# An antibody against a helical face of an EF-hand domain-containing protein

Our target was an EF-hand domain-containing protein from an unclassified member of the Leptolyngbyaceae, or possibly one domain of it. The site was almost entirely helical, with acidic side chains interspersed among valines and leucines.

Target sequence: MLEEENLLQIIHRRLSADAQARLSYLRQRNEDGEITEMEHQELLNYVGRVEQQDVERTEALVRLAQVRGVELREFLENGEYL

Starting antibody Fv: VH: QVQLQESGPGLVAPSQSLSITCTVSGFSLSSTRVNWVRQPPGKGLEWLGMISKLGLGYYNSALKSRLSISKDNSKSQVFLKMNSLHTDDTARYYCARQEYFSLRYWGQGTTVTVSS VL: DIVLTQSPASLSASVGETVTITCRASGNSLALLAWYQQKQGKSPQLLVYYADSLADGVPSRFSGSGSGTQYSLKINSLQPDDFGSYYCQHNYPTSTFGGGTKLEIK

Modelled complex:
């Protein structure tokens, strides 16, 4: 049961609201062509953190499906997890 | 409906660079991952790399020094660039949309021949 | 990087037979493994994802199985349309393909 609790903790991990807002701002600056060099480096750091969290979340979801004995397709019926 | 189409140069000389464009329709590049795969004549499939939803490139480690993958979400285009071509780079090049950790939708591929 | 060892490299079988193709991973693939069929001159087509989930439109005589480092594709009651090449793929977080299996009908 501790294993399942640890998996759920990883699955629910998110950037803080402030970090998510900052990331959204930086992405918009980049798309608009106004991003500074300093801001672009900050954007790359956030993208790296988000991608790593997505990898960890994906592994945790697959392991949780195995722990619960459910098929991955039905467990991940909402393909937007991935 | 989901479609991908590759467009490349056909014939390229050794030591030059290869540029291939994958034009997509029926989905947004900001919400999905697109992979590049090649197949030399008579041989198996070789994964080249992938561009993530947020624009981060992942590459086959054996080819990483020569590869660059980028995209333009507003043009619905993904780009593959490979430098320092060898005749062994002769292959059919595919782009494919990732879904559920698999490549569900494939382009028809474009053949690139590397020859003098 | 995960390395996939696919076997056999080639296989001949008669219509109506059942065949099994295997894919061994150098590390735990977490069942994030797919199977593809490729007919000569065509793009690959997805058969199985998540090791055992059939893609839409794939006949039920195809089935995938496995976990950890051992995975299989089984084709029951072979039909003439089933010959071609088959590939396994691990896709997490980077990707690799198996070496392929050429299935020829006797």
């Amino acid at each position: 049961m501790l294993e399942e609790e640890n998996l759920l903790q990883i699955i629910h991990r998110r950037l803080s609201a402030d970090a998510q807002a900052r990331l959204s701002y930086l992405r918009q600056r980049n798309e608009d062509g106004e991003i500074t060099e300093m801001e672009h480096q900050e954007l790359l750091n956030y993208v790296g953190r988000v991608e790593q969290q997505d990898v960890e979340r994906t592994e945790a979801l697959v392991r949780l499906a195995q722990v619960r004995g459910v098929e991955l397709r039905e467990f991940l019926e909402n393909g937007e997890y991935l | 409906q989901v479609q991908l189409q590759e467009s490349g140069p056909g014939l390229v000389a050794p030591s030059q660079s290869l540029s291939i464009t994958c034009t997509v329709s029926g989905f947004s590049l900001s919400s999905t991952r697109v992979n590049w795969v090649r197949q030399p004549p008579g041989k198996g499939l070789e994964w080249l790399g992938m561009i993530s939803k947020l624009g981060l490139g992942y590459y086959n480690s054996a080819l990483k020094s020569r590869l660059s993958i980028s995209k333009d979400n507003s043009k619905s285009q993904v780009f593959l660039k490979m430098n320092s071509l060898h005749t062994d780079d002769t292959a059919r090049y595919y782009c494919a949309r990732q879904e559920y950790f698999s490549l569900r939708y494939w382009g028809q591929g474009t053949t690139v021949t590397v020859s003098s | 990087d995960i390395v996939l060892t696919q076997s056999p490299a080639s296989l001949s079988a008669s219509v109506g037979e059942t065949v099994t193709i295997t894919c061994r991973a150098s590390g735990n693939s977490l069942a994030l493994l797919a199977w593809y069929q490729q007919k000569q001159g065509k793009s690959p087509q997805l058969l199985v994802y998540y090791a055992d989930s059939l893609a839409d439109g794939v006949p039920s005589r195809f089935s995938g199985s496995g976990s950890g480092t051992q995975y299989s594709l089984k084709i029951n009651s072979l039909q003439p349309d089933d010959f071609g090449s088959y590939y396994c793929q691990h896709n997490y977080p980077t990707s690799t393909f198996g070496g392929g299996t050429k299935l020829e009908i006797k």

HC and LC denote the antibody's heavy and light chains, each numbered sequentially, and residues without either label belong to the target. Every structure and binding change here was predicted by computer, not observed. A script chose the substitutions, and each design was built on and compared with the best so far, the current lead.

## The heavy-chain loops and the central helix

Following HC Leu54Pro + HC Tyr100Ile, the target was predicted to be bound far more weakly than by the starting antibody, which remained the current lead. HC Leu54, in CDR-H2, had rested against Arg27, Val47 and Val50, while HC Tyr100, in CDR-H3, only grazed Glu77. The model could not place the variant reliably. Proline may have distorted its loop, though either substitution could have been responsible.

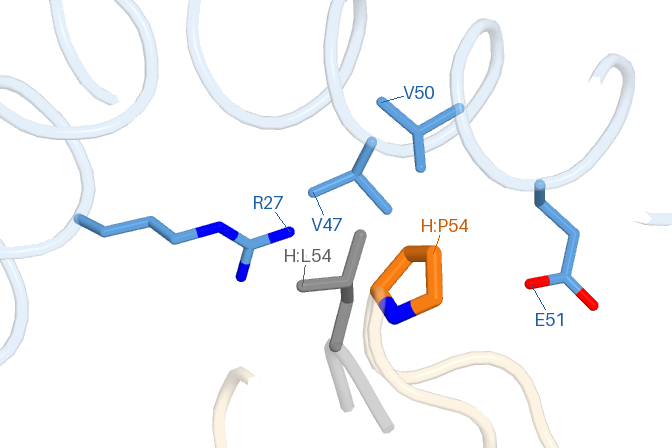
HC Leu54Pro is shown near Arg27, Val47, Val50 and Glu51, with the old side chain gray, the new one orange and the target blue. Here and below, any dashes link polar atoms that lie close in one sampled model; only those that persist from model to model count as bonds in the text.

With LC Ser53Thr + LC Tyr92Phe + LC Pro93Tyr, the predicted binding was far tighter, and this became the current lead. In CDR-L3, LC Pro93 had hardly reached Val55. Tyrosine there lay against Asp54 and Val55 and hydrogen-bonded to Thr58 and to Asp54, including its backbone. LC Phe92 gave up backbone hydrogen bonds to Val55 and Glu59 but stayed against both and Thr58. LC Thr53, like serine, merely brushed Arg73, while LC Tyr49 lost its packing there. The new tyrosine seemed the likeliest source of the gain, although it was not tested alone.

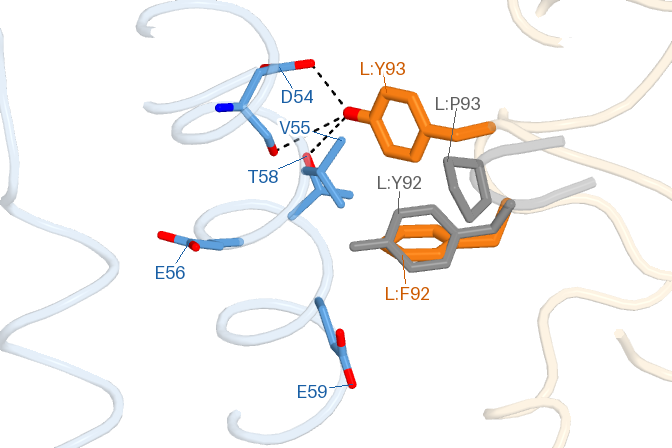
LC Tyr92Phe + LC Pro93Tyr are shown beside Asp54, Val55, Thr58 and Glu59.

Computed binding after HC Ser52Gly + LC Tyr50Arg was far worse than that of the current lead. HC Ser52 had hydrogen-bonded to Glu51, and LC Tyr50, in CDR-L2, had covered Leu72, Arg73 and Leu76. No dependable pose emerged. Glycine has no hydroxyl to offer, and arginine would plausibly suit those leucines and their positive neighbor poorly.

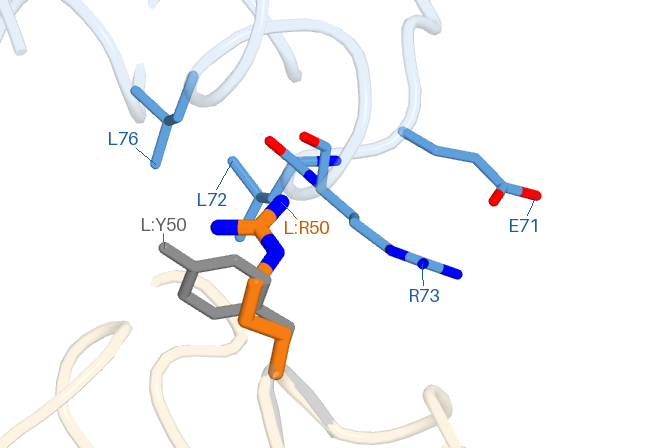
LC Tyr50Arg is laid onto the earlier pose, near Glu71, Leu72, Arg73 and Leu76.

Following HC Leu54Pro + HC Tyr58Met + LC Leu30Ser, the modelled complex was far less stable, and its arrangement uncertain. HC Leu54 had contacted Val47 and Val50, HC Tyr58 had hydrogen-bonded to Glu51, and LC Leu30 had met Val62. Trimming nonpolar side chains while removing a hydrogen-bond donor may have weakened both chains' hold.

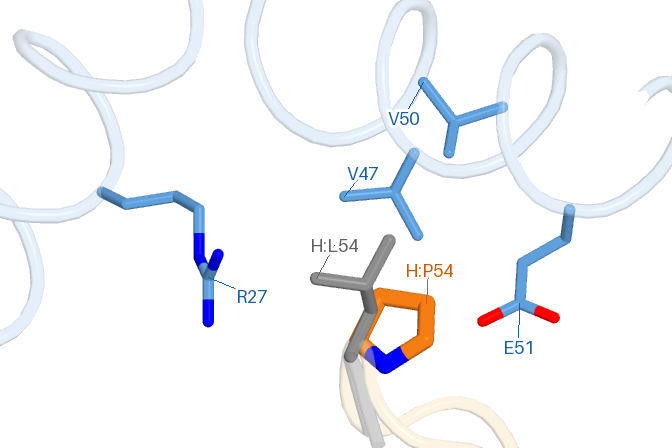
HC Leu54Pro is overlaid on the earlier pose, beside Arg27, Val47, Val50 and Glu51.

## The light chain's footprint and its neighbors

Here was the story with HC Tyr100His + LC Phe92Leu: it was predicted to bind worse. HC Tyr100 had by now been lying against Glu77 and hydrogen-bonding to it, whereas histidine scarcely reached it. LC Leu92 kept Thr58 and Glu59 but lost Val55. Elsewhere, HC Phe101 gained Leu76, but HC Leu54 left Val50, and LC Tyr93 lost its bonds to Thr58 and the Asp54 backbone. The smaller side chains apparently filled the interface less well.

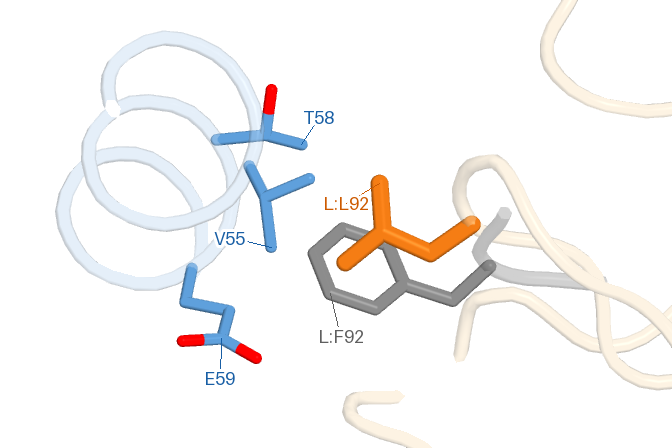
LC Phe92Leu is shown against Val55, Thr58 and Glu59.

After LC Leu30Val + LC Tyr49Gly, the target was expected to be bound better, giving us a new lead. Valine preserved the CDR-L1 contact with Val62. The framework residue LC Tyr49 had only skimmed Arg73, and glycine made no lasting contact. Around them, LC Tyr50 gained a hydrogen bond to Glu77, LC Leu32 moved from Val62 to Leu72, and HC Phe101 reached Leu76. Removing bulk may have let these neighbors settle more closely.

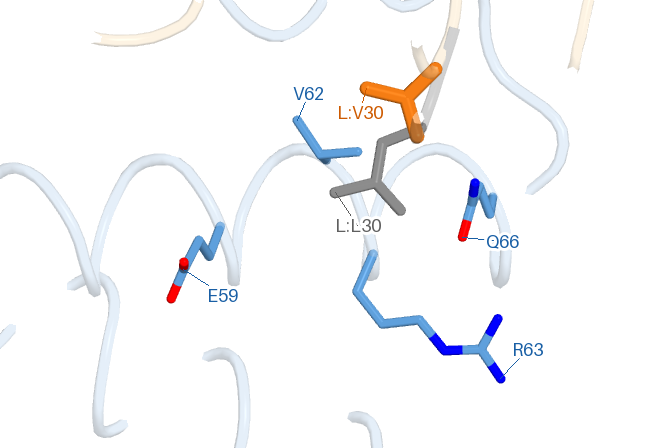
LC Leu30Val is shown near Glu59, Val62, Arg63 and Gln66.

With LC Thr53Gln + LC Tyr93Arg, the prediction was a far looser binder, which could not be positioned with confidence. LC Thr53 had leaned on Arg73, and LC Tyr93 had engaged Asp54, Val55 and Thr58. Arginine could in principle pair with Asp54, but probably could not replace both a flat ring and a well-placed hydroxyl.

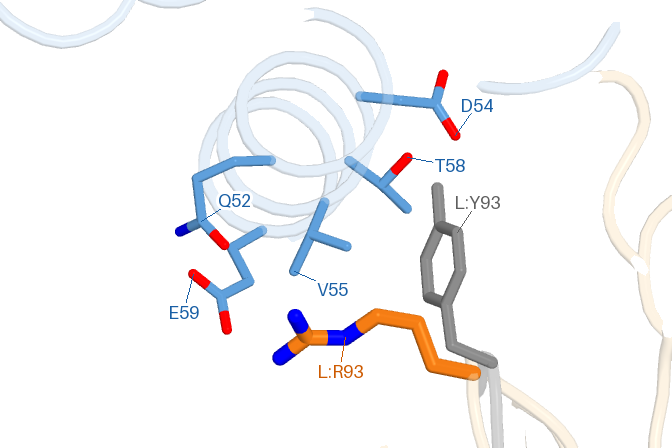
LC Tyr93Arg is laid onto the earlier pose, near Asp54, Val55, Thr58 and Glu59.

## Around Glu51, Thr58 and Glu77

Predicted binding after HC Ser52Arg + HC Tyr100Asn fell far below that of the current lead, and no clear pose was found. The serine had bonded to Glu51 and the tyrosine had rested on Glu77. Arginine offered a complementary charge but may have been too long, while asparagine offered little surface for packing.

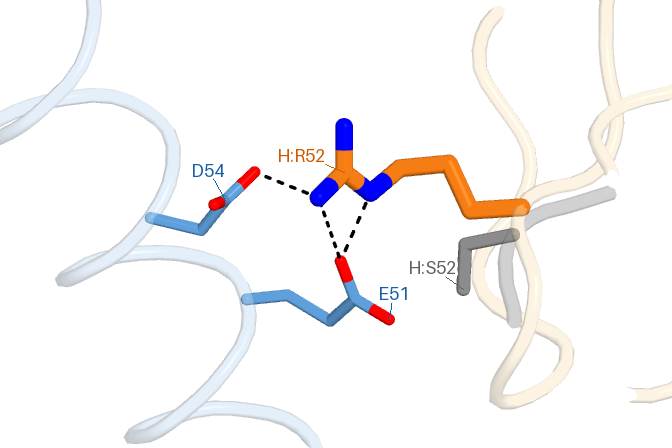
HC Ser52Arg is shown beside Glu51 and Asp54.

Following HC Ser30Leu + HC Phe101Asn + LC Val30Pro, the complex was computed to be far less stable. HC Ser30 had made no steady contact, but HC Phe101 had spanned Thr58 and Leu76, and LC Val30 had touched Val62. With the new pose unresolved, we could only suspect the loss of the aromatic ring or proline's constraint on CDR-L1.

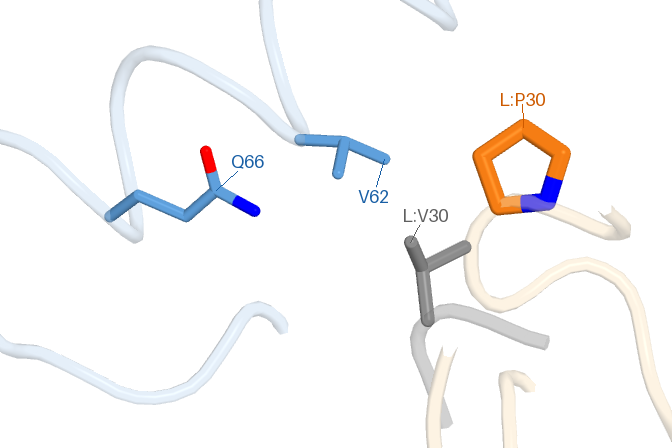
LC Val30Pro is shown near Val62 and Gln66.

As for HC Ser52His + LC Tyr50Phe + LC Tyr93Val, it was predicted to bind far worse, with no trustworthy pose. The replaced residues had all supplied hydroxyls: HC Ser52 to Glu51, LC Tyr50 to Glu77, and LC Tyr93 to Asp54 and Thr58. Losing them together was probably costly, even though phenylalanine kept a ring at LC position 50.

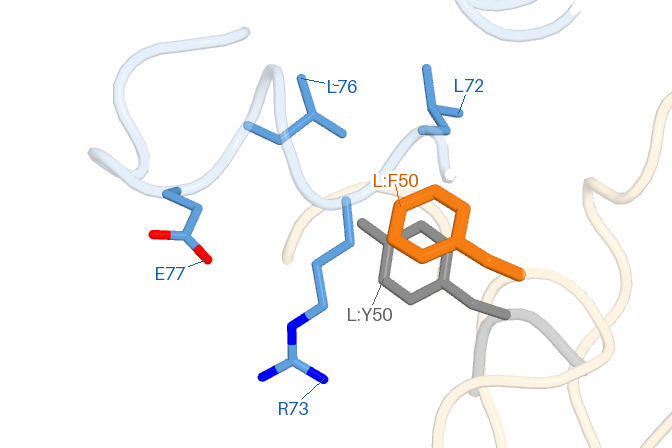
LC Tyr50Phe is shown beside Leu72, Arg73, Leu76 and Glu77.

Following HC Ser30Arg + HC Ser52Arg + LC Ser53's successor substitution, LC Thr53Tyr, the target was expected to be bound far more weakly. Previously idle, HC position 30 now formed a salt bridge with Glu31. HC Arg52 exchanged serine's hydrogen bond for salt bridges with Glu51 and Asp54, and LC Tyr53 stayed on Arg73. However, HC Arg33 lost its own bridge to Asp54, and HC Tyr58 its bond to Glu51. The new charges seemed to displace established partners, a reminder that extra salt bridges need not add strength.

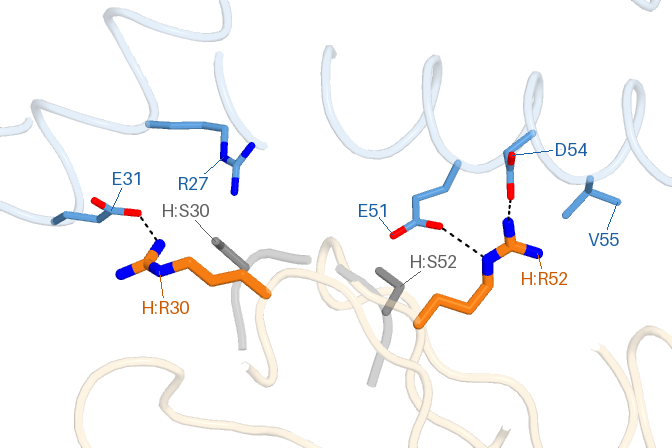
HC Ser52Arg + HC Ser30Arg are shown with Arg27, Glu31, Glu51 and Asp54.

## CDR-H2 and CDR-L3 along the helix

With HC Leu56Tyr + LC Asn91Val, the predicted binding was tighter, and this design took over as the current lead. HC Leu56 had contacted Glu51, and the larger tyrosine extended across to Val47 too. LC position 91 made no steady target contact with either side chain, while LC Leu32 regained Val62 as LC Val30 let go. Broader coverage by the ring was a plausible explanation, though LC Val91 might have helped indirectly.

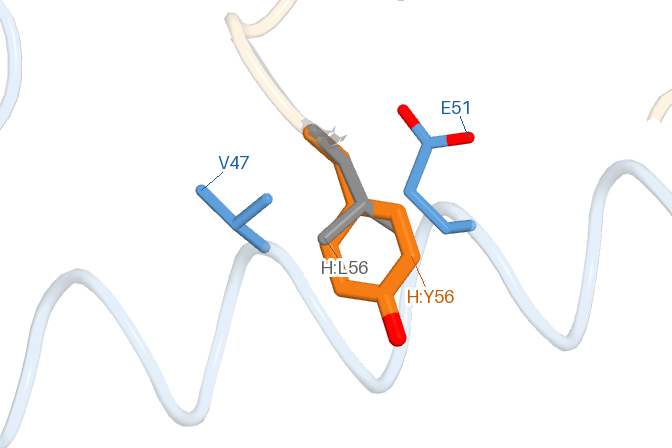
HC Leu56Tyr is shown against Val47 and Glu51.

Modelled binding after HC Tyr100Leu + LC Tyr93Leu was far poorer, and the model settled on no convincing pose. The tyrosines had met Glu77 and the Asp54, Val55 and Thr58 cluster, respectively. Leucine kept some hydrophobic bulk but could not hydrogen-bond, presumably a poor match for these partly acidic surfaces.

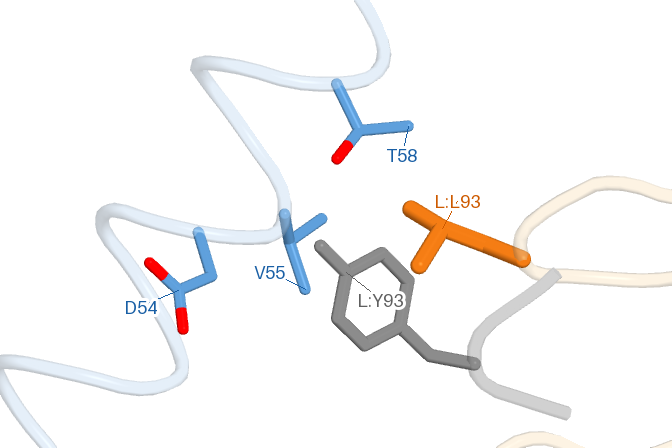
LC Tyr93Leu is shown near Asp54, Val55 and Thr58.

Following HC Tyr56Lys + LC Tyr50Arg, the predicted complex was far less stable and lacked a well-defined pose. HC Tyr56 had covered Val47 and Glu51, while LC Tyr50 had lain across Leu72, Arg73, Leu76 and Glu77, hydrogen-bonding to the last. Despite the nearby glutamates, flexible positive side chains appeared to be poor stand-ins for rings.

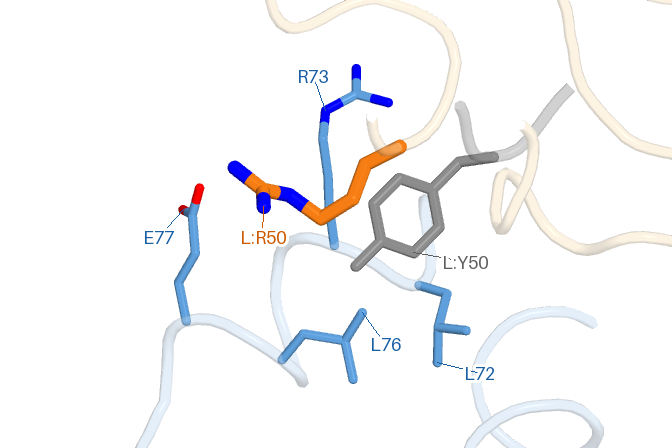
LC Tyr50Arg is shown beside Leu72, Arg73, Leu76 and Glu77.

Here was how HC Lys53His + LC Tyr93Leu fared: it was computed to bind far worse, again without a reliable placement. HC Lys53 had only brushed Arg27, whereas LC Tyr93 had both packed and hydrogen-bonded at Asp54 and Thr58. Since its companion was so peripheral, the tyrosine's loss seemed the likelier cause.

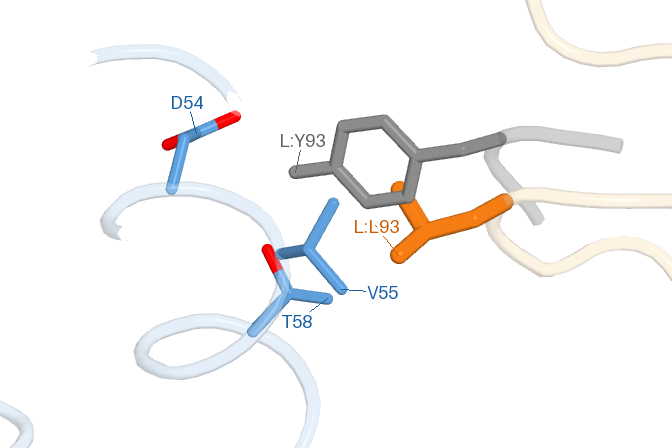
LC Tyr93Leu is drawn with Asp54, Val55 and Thr58.

After HC Arg33His + LC Phe92Arg, the target was predicted to be held far less well. Histidine in CDR-H1 lost the salt bridge to Asp54 and found no steady replacement. LC Arg92 kept Val55 and bridged to Glu59, but left Thr58. The whole pose shifted: HC Tyr56 traded Glu51 for Leu44, HC Tyr100 moved from Glu77 to Leu76 and Leu82, and HC Phe101 lost Leu76. Relocating a positive charge may have pulled the antibody out of register.

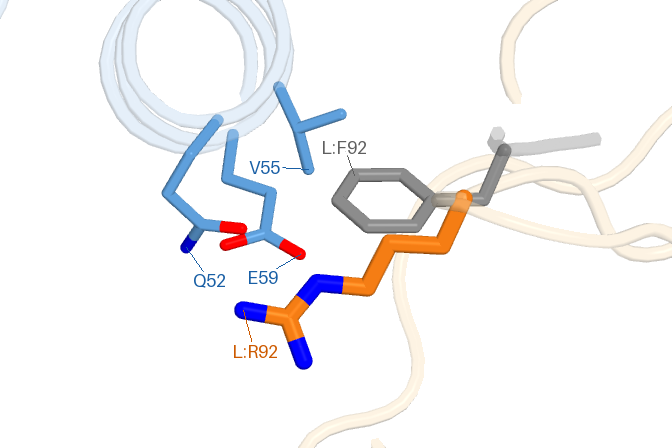
LC Phe92Arg is shown near Gln52, Val55 and Glu59, with the old binder laid onto the new pose.

With HC Ser52Thr + HC Tyr56Arg, the expected result was a far looser binder. Threonine kept the hydrogen bond to Glu51 and added packing there. HC Arg56 stayed against Glu51 and bonded to the Gly48 backbone, but abandoned Val47. HC Leu54 also met Glu51, while HC Tyr58 lost both its bond and its packing there. Crowding around this glutamate, or the missing ring, may have outweighed the additions.

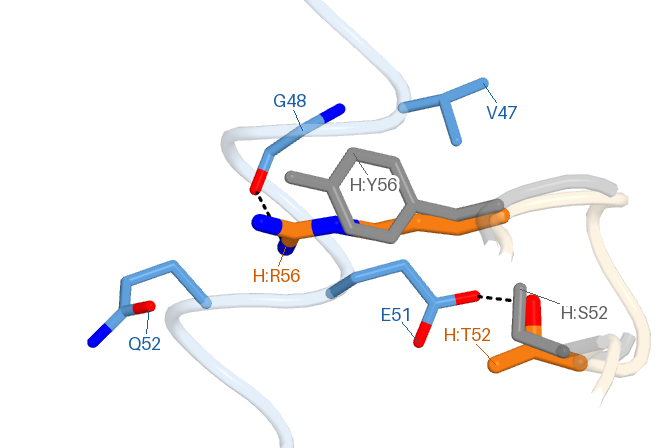
HC Tyr56Arg + HC Ser52Thr are shown near Val47, Gly48, Glu51 and Gln52.

## The complex as a whole

The best design carried HC Leu56Tyr + LC Leu30Val + LC Tyr49Gly + LC Ser53Thr + LC Asn91Val + LC Tyr92Phe + LC Pro93Tyr. It was predicted to bind far better than the starting antibody, with a confidently modelled interface.

Its sequence: VH: QVQLQESGPGLVAPSQSLSITCTVSGFSLSSTRVNWVRQPPGKGLEWLGMISKLGYGYYNSALKSRLSISKDNSKSQVFLKMNSLHTDDTARYYCARQEYFSLRYWGQGTTVTVSS VL: DIVLTQSPASLSASVGETVTITCRASGNSVALLAWYQQKQGKSPQLLVGYADTLADGVPSRFSGSGSGTQYSLKINSLQPDDFGSYYCQHVFYTSTFGGGTKLEIK

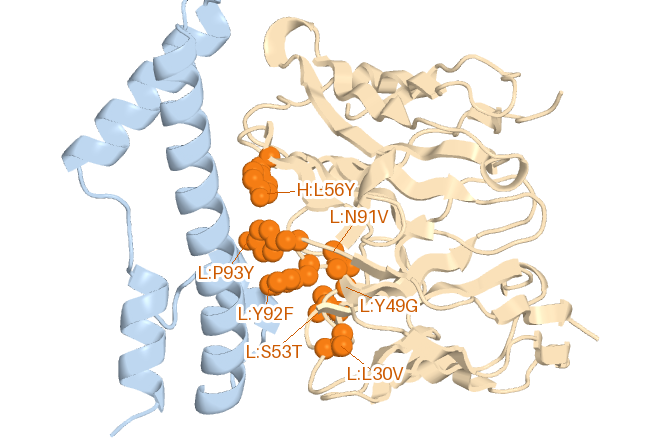
The final complex is shown with the target pale blue, the binder pale orange and side chains that differ from the start as orange spheres.

## What this target asked of a binder

Substitutions always came in groups, so preferences at single positions remained inferences. The predictions favored aromatic rings over the helices, often with hydroxyls reaching acidic residues. That meant tyrosine at LC 93 for Asp54, Val55 and Thr58, at LC 50 for Leu72, Arg73, Leu76 and Glu77, at HC 56 for Val47 and Glu51, and at HC 100 for Glu77. Phenylalanine suited LC 92 and HC 101, both beside Thr58.

They also favored keeping the small HC Ser52 and HC Tyr58 on Glu51, HC Arg33 on Asp54, and the nonpolar HC Leu54 and LC Leu32 against the target's valines and leucines. Smaller side chains were accommodated at LC 30 and LC 49. LC Asp52 remained near the like-charged Glu71, a possible repulsion that went untested.

The predictions argued against proline at HC 54 or LC 30, against enlarging HC Ser52, and against replacing the contacting rings with aliphatic or charged side chains. Acidic as this surface was, every design that introduced arginine or lysine was predicted to bind far worse.